An acidic protein surface poses a chemical problem for a binder. Its carboxylates are well solvated by water, so covering them costs energy that must be repaid by salt bridges, hydrogen bonds or the burial of nonpolar groups nearby. The target here, a PepSY domain-containing protein from Alphaproteobacteria, presented such a surface, with glutamates and hydrophobic residues mingled along a helix and a β-strand. The binder was a nanobody. All structures and outcomes were computed, so they represent a model's forecast of binding and were not measured.

Target sequence: MRRALPLSAALALSLALPALADVAPPADALPLSEILAQVEASGDVAYFEEVEWDDDGYWEVEYRRADGAKVELKLDPVTGETRR

Starting nanobody: QVQLVESGGGLVQAGGSLRLSCAASGNIFRIYYMGWYRQTPGSQRELVATILFNDDGSAGNTNYVDSVKGRFTISGDNAKNTVYLQMSSLKPEDTAVYYCNLLARDPGSTRFKNYWGQGTQVTVSS

Folding the sequences together gives this model.
């Protein structure tokens, strides 16, 4: 009776989540800093609440206005323009 | 976890100066956006100043609320994950709790989230 113990692969899979692969826009995309600057210039941003790269190929940006209203944008990574 | 450590608040006479600091610590990959906000009792939190950093870590766009333009300066040291607010020509109406905010990402996350400091009191006496 051997105690191989529960190496049920869980470990091998956890190593497949590299910390560096968490943001991967296309090579011709604008820097995220430029995209956020465009949003700040075009809106009444009080603060950004959340920013996420969507695997459908766009930035999701949430910000709050001074009046507390939440704005959600889907932004093209190459142009910084809003998409549907 | 990301932690914000604010310092530099206090009591100052009108016409005086203060420098606020906000240092972010924890597992941070990169900070793109930091800002200072203030609140008085009975009011909503007001934006004071914000700074965006370029991808090379240099300071980029800054914004100010009109009431502080020419008197307050936001700056940052991205290498230290720190943002500053230099406040000059202070007025009694600048009296408030000042909060730091930043947009940061934990390792292994695809999401940047905002974090708030606990606030530091600035009191300007006449």
């Amino acid at each position: 009776m051997r105690r191989a113990l529960p190496l049920s692969a869980a470990l091998a899979l956890s190593l497949a989540l590299p910390a560096l692969a968490d943001v991967a826009p296309p090579a011709d995309a604008l820097p995220l800093s430029e995209i956020l600057a465009q949003v700040e210039a075009s809106g009444d941003v009080a603060y950004f609440e959340e920013v996420e790269w969507d695997d459908d190929g766009y930035w999701e940006v949430e910000y709050r206005r001074a009046d507390g209203a939440k704005v959600e944008l889907k932004l093209d990574p190459v142009t910084g323009e809003t998409r549907r | 976890q990301v932690q914000l450590v604010e310092s530099g608040g206090g009591l100052v006479q009108a016409g005086g100066s203060l420098r606020l600091s906000c240092a972010a610590s924890g597992n941070i990959f990169r900070i793109y956006y930091m800002g200072w906000y203030r609140q008085t009792p009975g009011s909503q939190r007001e934006l004071v100043a914000t700074i965006l950093f370029n991808d090379d870590g240099s300071a980029g766009n800054t914004n100010y609320v009109d009431s502080v333009k020419g008197r307050f300066t936001i700056s940052g040291d991205n290498a230290k994950n720190t943002v500053y607010l230099q406040m000059s020509s202070l007025k009694p109406e600048d009296t408030a709790v000042y909060y730091c905010n930043l947009l940061a990402r934990d390792p292994g996350s695809t999401r940047f989230k905002n974090y708030w400091g606990q606030g530091t009191q600035v009191t300007v006496s006449s």

Residues are numbered sequentially along each chain, without an antibody numbering scheme. In the starting model, the nanobody's CDR1 and CDR2 loops lay against the target helix bearing Leu32, Ser33, Leu36 and Glu40. CDR3 ran along the target strand from Tyr47 to Glu52, and framework residues met the target's Ala46 and Tyr47. Each trial changed the nanobody and was compared with the best design so far.

## Trial 1: Positions 29 and 54

F29G/N54R gave a better predicted binder than the starting design. Neither Phe29 in CDR1 nor the glycine replacing it made a steady contact with the target. In CDR2, Arg54 only grazed the target's Ser33, as Asn54 had. The contacts therefore did not explain the gain, which could not be assigned to either change. Both were carried forward.

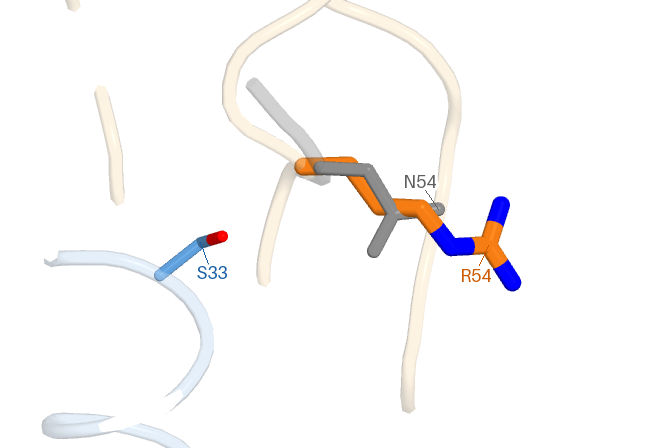
N54R beside the target's Ser33, with the old side chain in gray, the new one in orange and the target in blue. These views use one predicted model apiece and draw its polar contacts as dashes; the discussion ignores those that don't recur across predictions.

## Trial 2: Position 33

Y33R made the nanobody a poorer predicted binder. Tyr33 in CDR1 had hydrogen-bonded to the target's Glu40 and packed against both Glu40 and Phe48. Arginine stayed against Phe48 and formed a salt bridge with Glu40, an apparently sensible pairing. However, the binder's Thr50 lost its own hydrogen bond to Glu40, and its Tyr32 lost contact with the target's Ser33 and Leu36. In this setting, the salt bridge may have been worth less than the interactions it disturbed. The change was discarded.

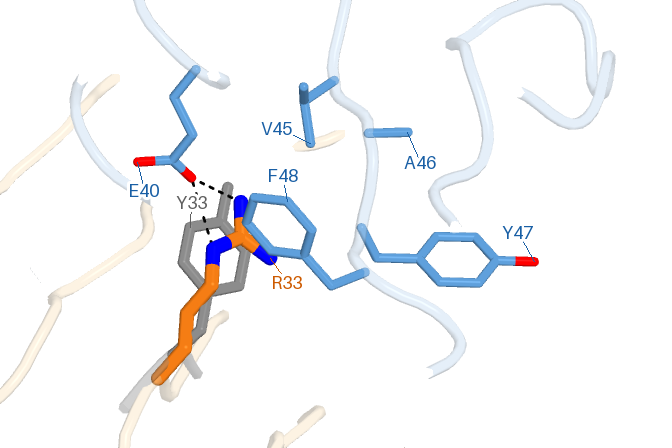
Y33R with the target's Glu40 and residues Val45 to Phe48.

## Trial 3: Position 114

N114P also yielded a poorer predicted binder. Asn114 in CDR3 had packed against the target's Tyr47 and Glu49, hydrogen-bonded to the backbone of Phe48, and made a backbone-to-backbone hydrogen bond with Glu49. Proline, which has neither a backbone NH nor a polar side chain, retained only the packing on Glu49. Some CDR1 and CDR2 contacts also disappeared. These losses plausibly accounted for the result in this background, and Asn114 stayed.

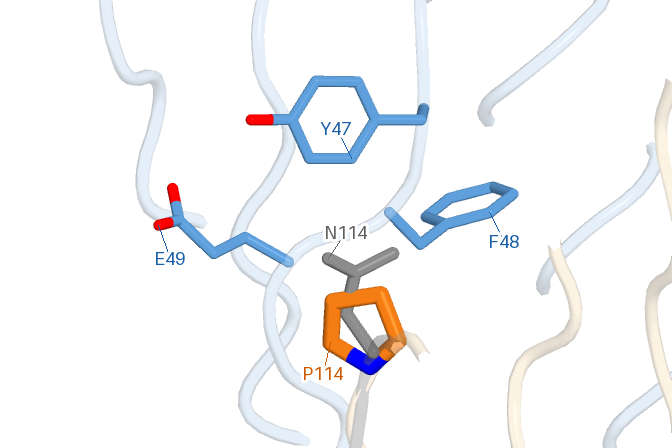
N114P beside the target's Tyr47, Phe48 and Glu49.

## Trial 4: Positions 50 and 103

With T50A/L103I, the design became a far poorer predicted binder. Thr50 in CDR2 had hydrogen-bonded to the target's Glu40, while Leu103 in CDR3 had packed against Phe48 and Val51. The variant could not be placed reliably on the target. Alanine removed the hydroxyl, and isoleucine moved a branch closer to the backbone, where it might have fitted less well. Either could have been responsible, and neither was kept.

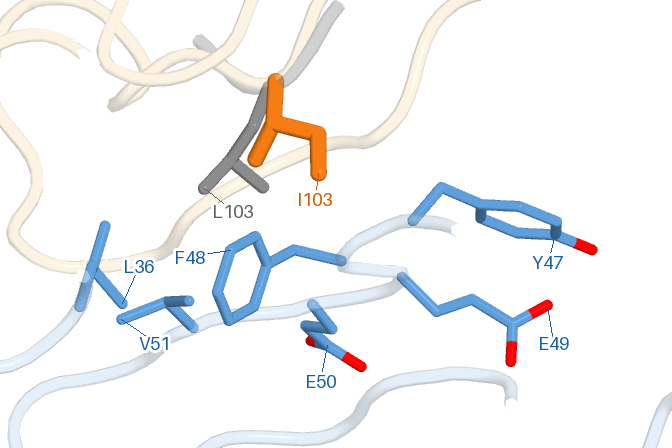
L103I, laid onto the earlier design's pose, with the target's Leu36 and residues Tyr47 to Val51.

## Trial 5: Position 32

Y32I produced a better predicted binder. The CDR1 isoleucine packed against the same target residues as the tyrosine: Leu32, Ser33 and Leu36. A compact aliphatic group may simply have fitted this leucine-rich face of the helix more comfortably. The gain came even though the binder's Tyr33 lost its hydrogen bond and packing with the target's Glu40, and its Asp55 no longer met the target's Pro31. Ile32 became part of the best design so far.

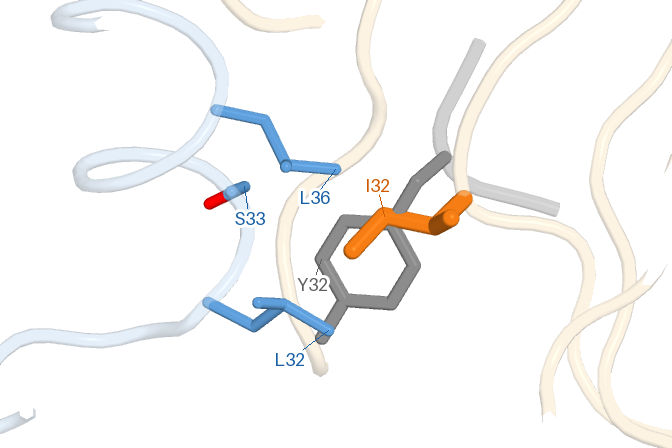
Y32I against the target's Leu32, Ser33 and Leu36.

## Trial 6: Positions 33, 104, 106 and 114

The combination Y33R/A104L/D106Q/N114P was a better predicted binder, although two of its changes had been unfavorable singly. The background now differed. Tyr33 had already lost the target's Glu40 and touched only Phe48, so arginine added a salt bridge without sacrificing a tyrosine hydrogen bond. The binder's Leu52 also gained packing on Glu40, while its Leu103 lost contact with the target's Val51. Pro114 again gave up the hydrogen bonds of asparagine and packed only on Glu49.

CDR3 positions 104 and 106 made no steady target contact before or after, though removing Asp106 might have eased repulsion from the acidic surface. No single change could be credited, and all four were carried forward. A substitution's value could evidently depend on its companions.

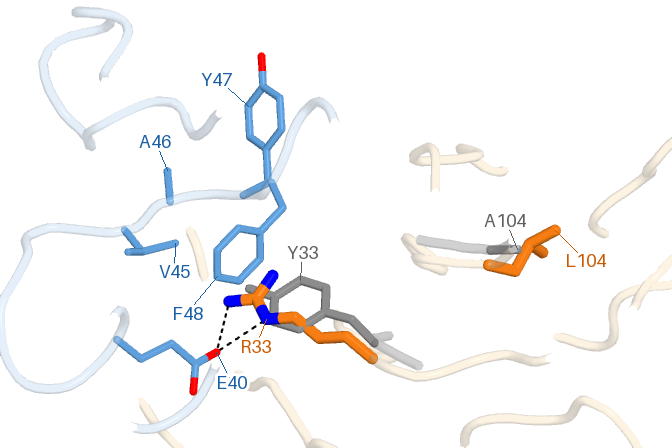
Y33R and A104L, with the target's Glu40 and residues Val45 to Phe48.

## Trial 7: Positions 32 and 103

I32F/L103W resulted in a far poorer predicted binder. Ile32 had rested on the target's Leu32, Ser33 and Leu36, and Leu103 on Phe48. With aromatic rings at both positions, no dependable binding arrangement emerged. Crowding was a possible cause, perhaps more so for the tryptophan, since position 32 had earlier accommodated tyrosine. The pair was dropped without its effects being separated.

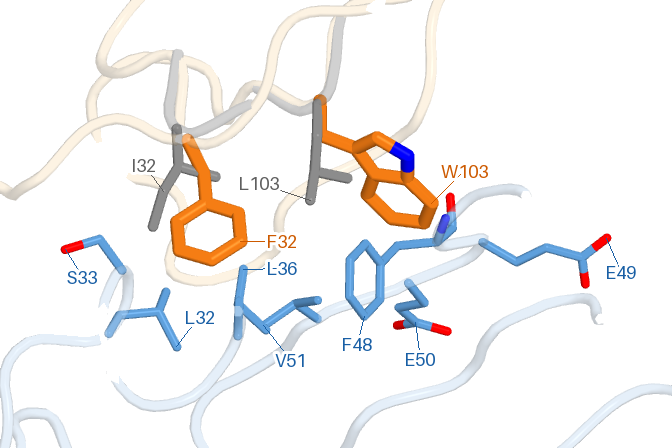
I32F and L103W, laid onto the earlier design's pose, with the target's Leu32, Ser33, Leu36 and residues Phe48 to Val51.

## Trial 8: Positions 103, 111, 113 and 114

A far poorer predicted binder came from L103F/R111F/K113R/P114G. These CDR3 positions had faced the target strand: Leu103 met Phe48, Arg111 formed salt bridges with Glu50 and Glu52, Lys113 brushed Glu49, and Pro114 packed on it. The variant docked differently. Phe103 now met the target's Gln38, Gly80 and Glu81, Phe111 packed on Thr82, Arg113 hydrogen-bonded to the Thr82 backbone, and the Gly114 backbone bonded to Glu81. Losing the charge at 111 and loosening the backbone at 114 might both have undermined the original arrangement. None of the changes was retained.

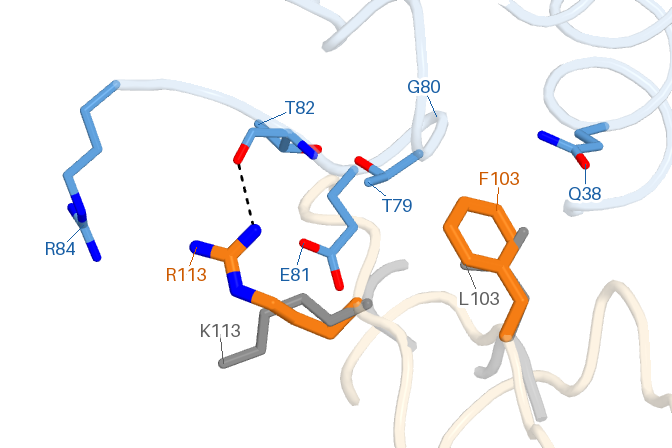
L103F and K113R, with the old binder laid onto the new pose, near the target's Gln38, residues Thr79 to Thr82, and Arg84.

## Trial 9: Positions 53 and 114

F53W/P114A was neither a better nor a poorer predicted binder. Trp53 in CDR2, like phenylalanine, made only glancing contact with the target's Ser33. Alanine at 114 kept the packing on the target's Glu49 and, having a backbone NH, restored the backbone hydrogen bond to it. That bond brought no evident net gain, possibly because proline's rigidity had offered some compensation. The best design so far was unchanged.

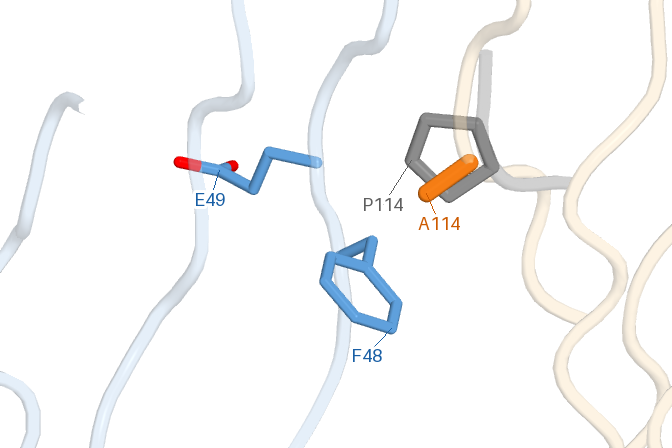
P114A beside the target's Phe48 and Glu49.

## Trial 10: Position 103

L103F alone left the design a comparable predicted binder. Leucine had packed on the target's Phe48, and phenylalanine reached Glu50 and Val51 as well. The position could thus hold a larger hydrophobic group, but the wider contact brought no clear benefit. This also showed that L103F was not sufficient to cause the altered pose in trial 8. Leu103 was kept.

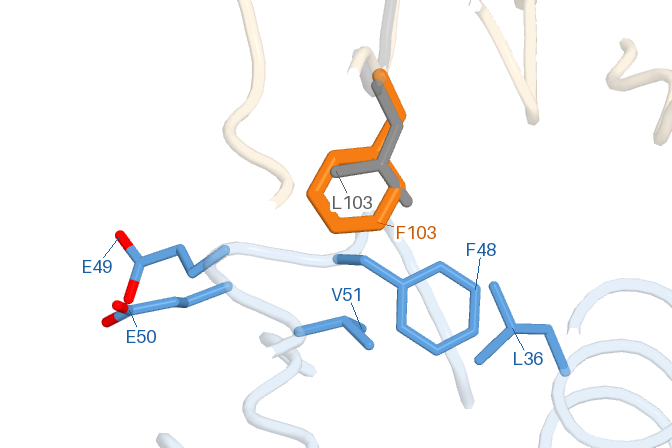
L103F with the target's Leu36 and residues Phe48 to Val51.

## Trial 11: Positions 54, 101, 103 and 110

R54Y/N101K/L103Q/T110K was a far poorer predicted binder, and its placement on the target was uncertain. Three of the replaced residues had been peripheral: Arg54 near the target's Ser33, Asn101 near Tyr47, and Thr110 near Val23 and the strand around Glu52. Leu103 had packed directly on Phe48, so a polar amide there was a plausible source of harm, though it was not tested alone. The added lysines did not rescue the variant despite the target's negative charge, and it was discarded.

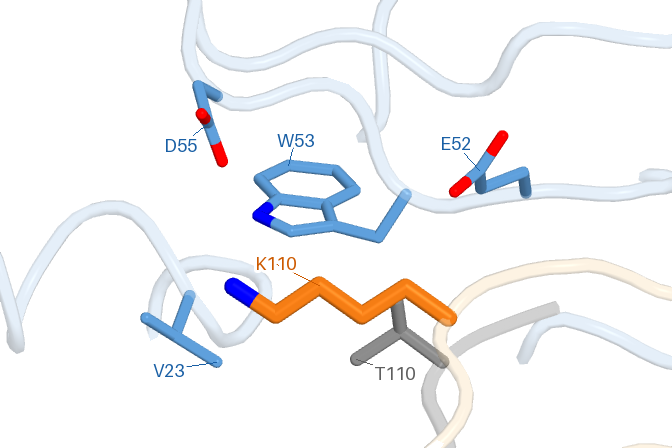
T110K, laid onto the earlier design's pose, near the target's Val23, Glu52, Trp53 and Asp55.

## Trial 12: Positions 52 and 53

L52Y/F53Y gave an essentially equivalent predicted binder. Leu52 in CDR2 had packed on the target's Leu36, Ala37 and Glu40. Tyrosine packed on Ser33, Leu36 and Ala37, and hydrogen-bonded to Glu40 and the Leu36 backbone. Position 53 still only skimmed Ser33.

Elsewhere, the binder gained contacts, including hydrogen bonds from its Gln44 to the target's Ala66 backbone and from its Thr110 to Glu52. Its Asn63, however, lost a hydrogen bond to Glu40, and framework packing on the target's Ala46 and Tyr47 diminished. Gains and losses appeared to cancel, and the changes were not adopted.

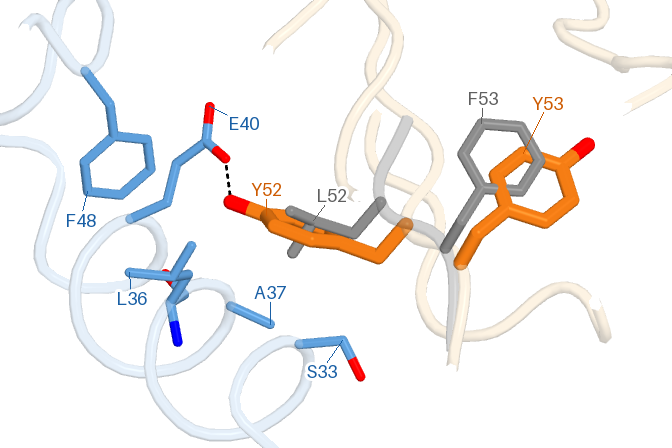
L52Y and F53Y with the target's Ser33, Leu36, Ala37, Glu40 and Phe48.

## Trial 13: Positions 103 and 112

L103Y/F112M turned the design into a far poorer predicted binder. Leu103 had met the target's Phe48, while Phe112 in CDR3 had packed on Leu32 and Val51 and made a backbone hydrogen bond with Val51. The variant adopted another pose, with Tyr103 against the target's Leu30 and Thr79, and Met112 against Leu30, Glu34, Ile35 and Gln38, its backbone hydrogen-bonded to Gln38. Since phenylalanine was tolerated at 103, the extra hydroxyl there, the loss of the ring at 112, or both were likely causes. Neither change was kept.

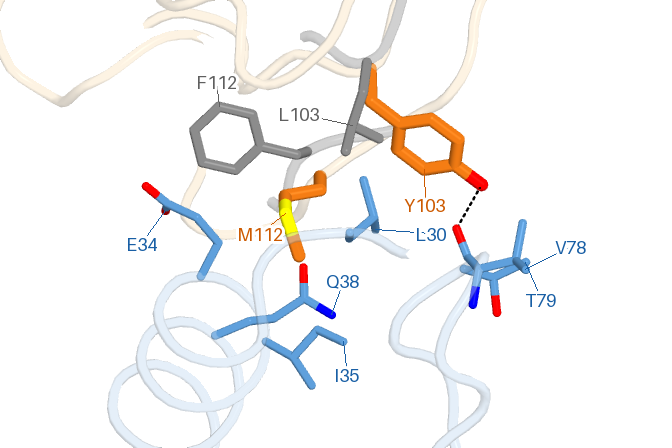
F112M and L103Y, with the old binder laid onto the new pose, near the target's Leu30, Glu34, Ile35, Gln38, Val78 and Thr79.

## Trial 14: Position 32

I32E was by itself enough to make a far poorer predicted binder. Like isoleucine, glutamate lay against the target's Leu32 and Leu36, and it exchanged packing on Ser33 for a hydrogen bond to that residue's backbone. The binder's Leu52 lost contact with Glu40, while its Asn61 and Phe112 gained contacts with the target's Ala37 and Trp59, respectively. The likely penalty lay in pressing a carboxylate against leucines on an already acidic protein, a cost that the hydrogen bond could not repay. Ile32 remained.

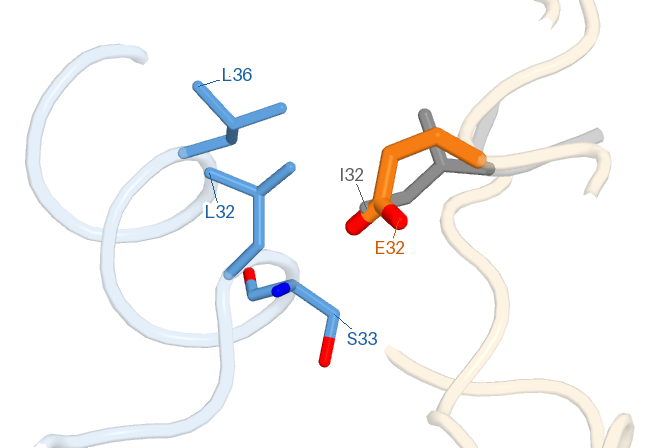
I32E against the target's Leu32, Ser33 and Leu36.

## Trial 15: Position 111

After R111K, the nanobody was about as good a predicted binder as before. Lysine preserved arginine's packing against the target's Glu50 and Glu52 but not its salt bridges, and the binder's Asn61 gained contact with the target's Ala37. Those particular salt bridges thus seemed dispensable when a long, positively charged side chain remained nearby. With no gain, Arg111 was retained.

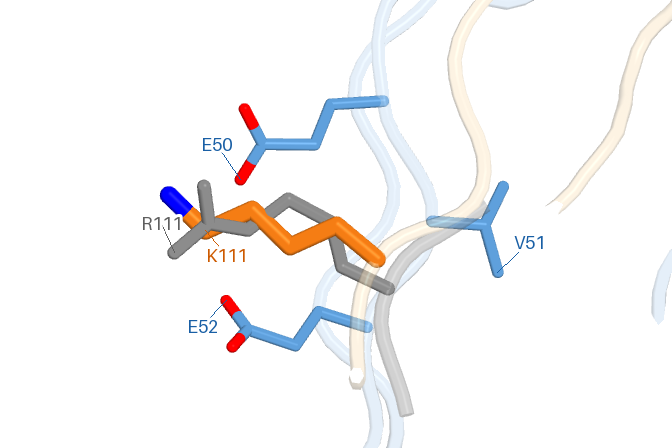
R111K beside the target's Glu50, Val51 and Glu52.

## Trial 16: Position 114

P114F led to a far poorer predicted binder. Proline had packed against the target's Glu49, whereas the phenylalanine variant found no convincing position on the target. Asparagine, proline and alanine had all been compatible with the original pose, suggesting that there was too little room for a large ring beside the strand. The change was rejected.

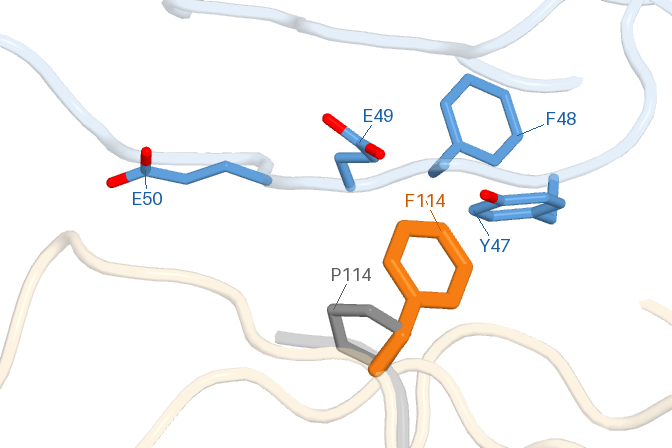
P114F, laid onto the earlier design's pose, beside the target's residues Tyr47 to Glu50.

## The resulting design and the target's preferences

The best design overall came from trial 6 and carried F29G/Y32I/Y33R/N54R/A104L/D106Q/N114P. It was a far better predicted binder than the starting nanobody, and its interface was modelled with confidence.

Final nanobody: QVQLVESGGGLVQAGGSLRLSCAASGNIGRIIRMGWYRQTPGSQRELVATILFRDDGSAGNTNYVDSVKGRFTISGDNAKNTVYLQMSSLKPEDTAVYYCNLLLRQPGSTRFKPYWGQGTQVTVSS

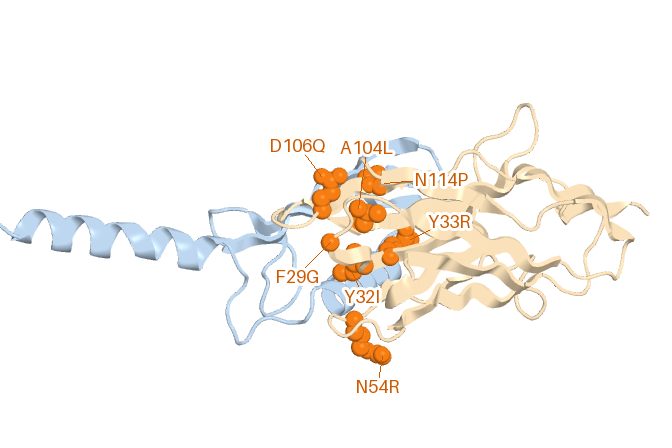
The final complex, with the target in pale blue, the binder in pale orange and the side chains that differ from the start as orange spheres.

Along the target helix, the predictions favored a hydrophobic side chain at binder position 32, facing Leu32 and Leu36, where isoleucine outperformed both tyrosine and glutamate. Binder position 52 covered the target's Leu36 and Ala37 with either leucine or tyrosine. The target's Glu40 was met by the binder's Arg33 and Asn63, although the arginine was favored only in combination with other changes.

Along the strand, the predictions favored leucine or phenylalanine at binder position 103 against the target's Phe48, arginine or lysine at 111 beside Glu50 and Glu52, and a small residue such as proline or alanine at 114 against Glu49. The binder's Phe112 joined helix to strand by packing on Leu32 and Val51 and pairing with the Val51 backbone. Framework residues Tyr37, Leu47 and Trp116 covered the target's Ala46 and Tyr47, but were never varied.

The clearest things to avoid were a negative charge at binder position 32 and a bulky ring at 114. Isoleucine, tryptophan, glutamine or tyrosine at 103, and replacement of Phe112, also warranted caution, though these appeared only alongside other changes. Overall, the predictions favored well-fitted hydrophobic side chains with positive charge beside the glutamates, and did not reward extra contacts for their own sake.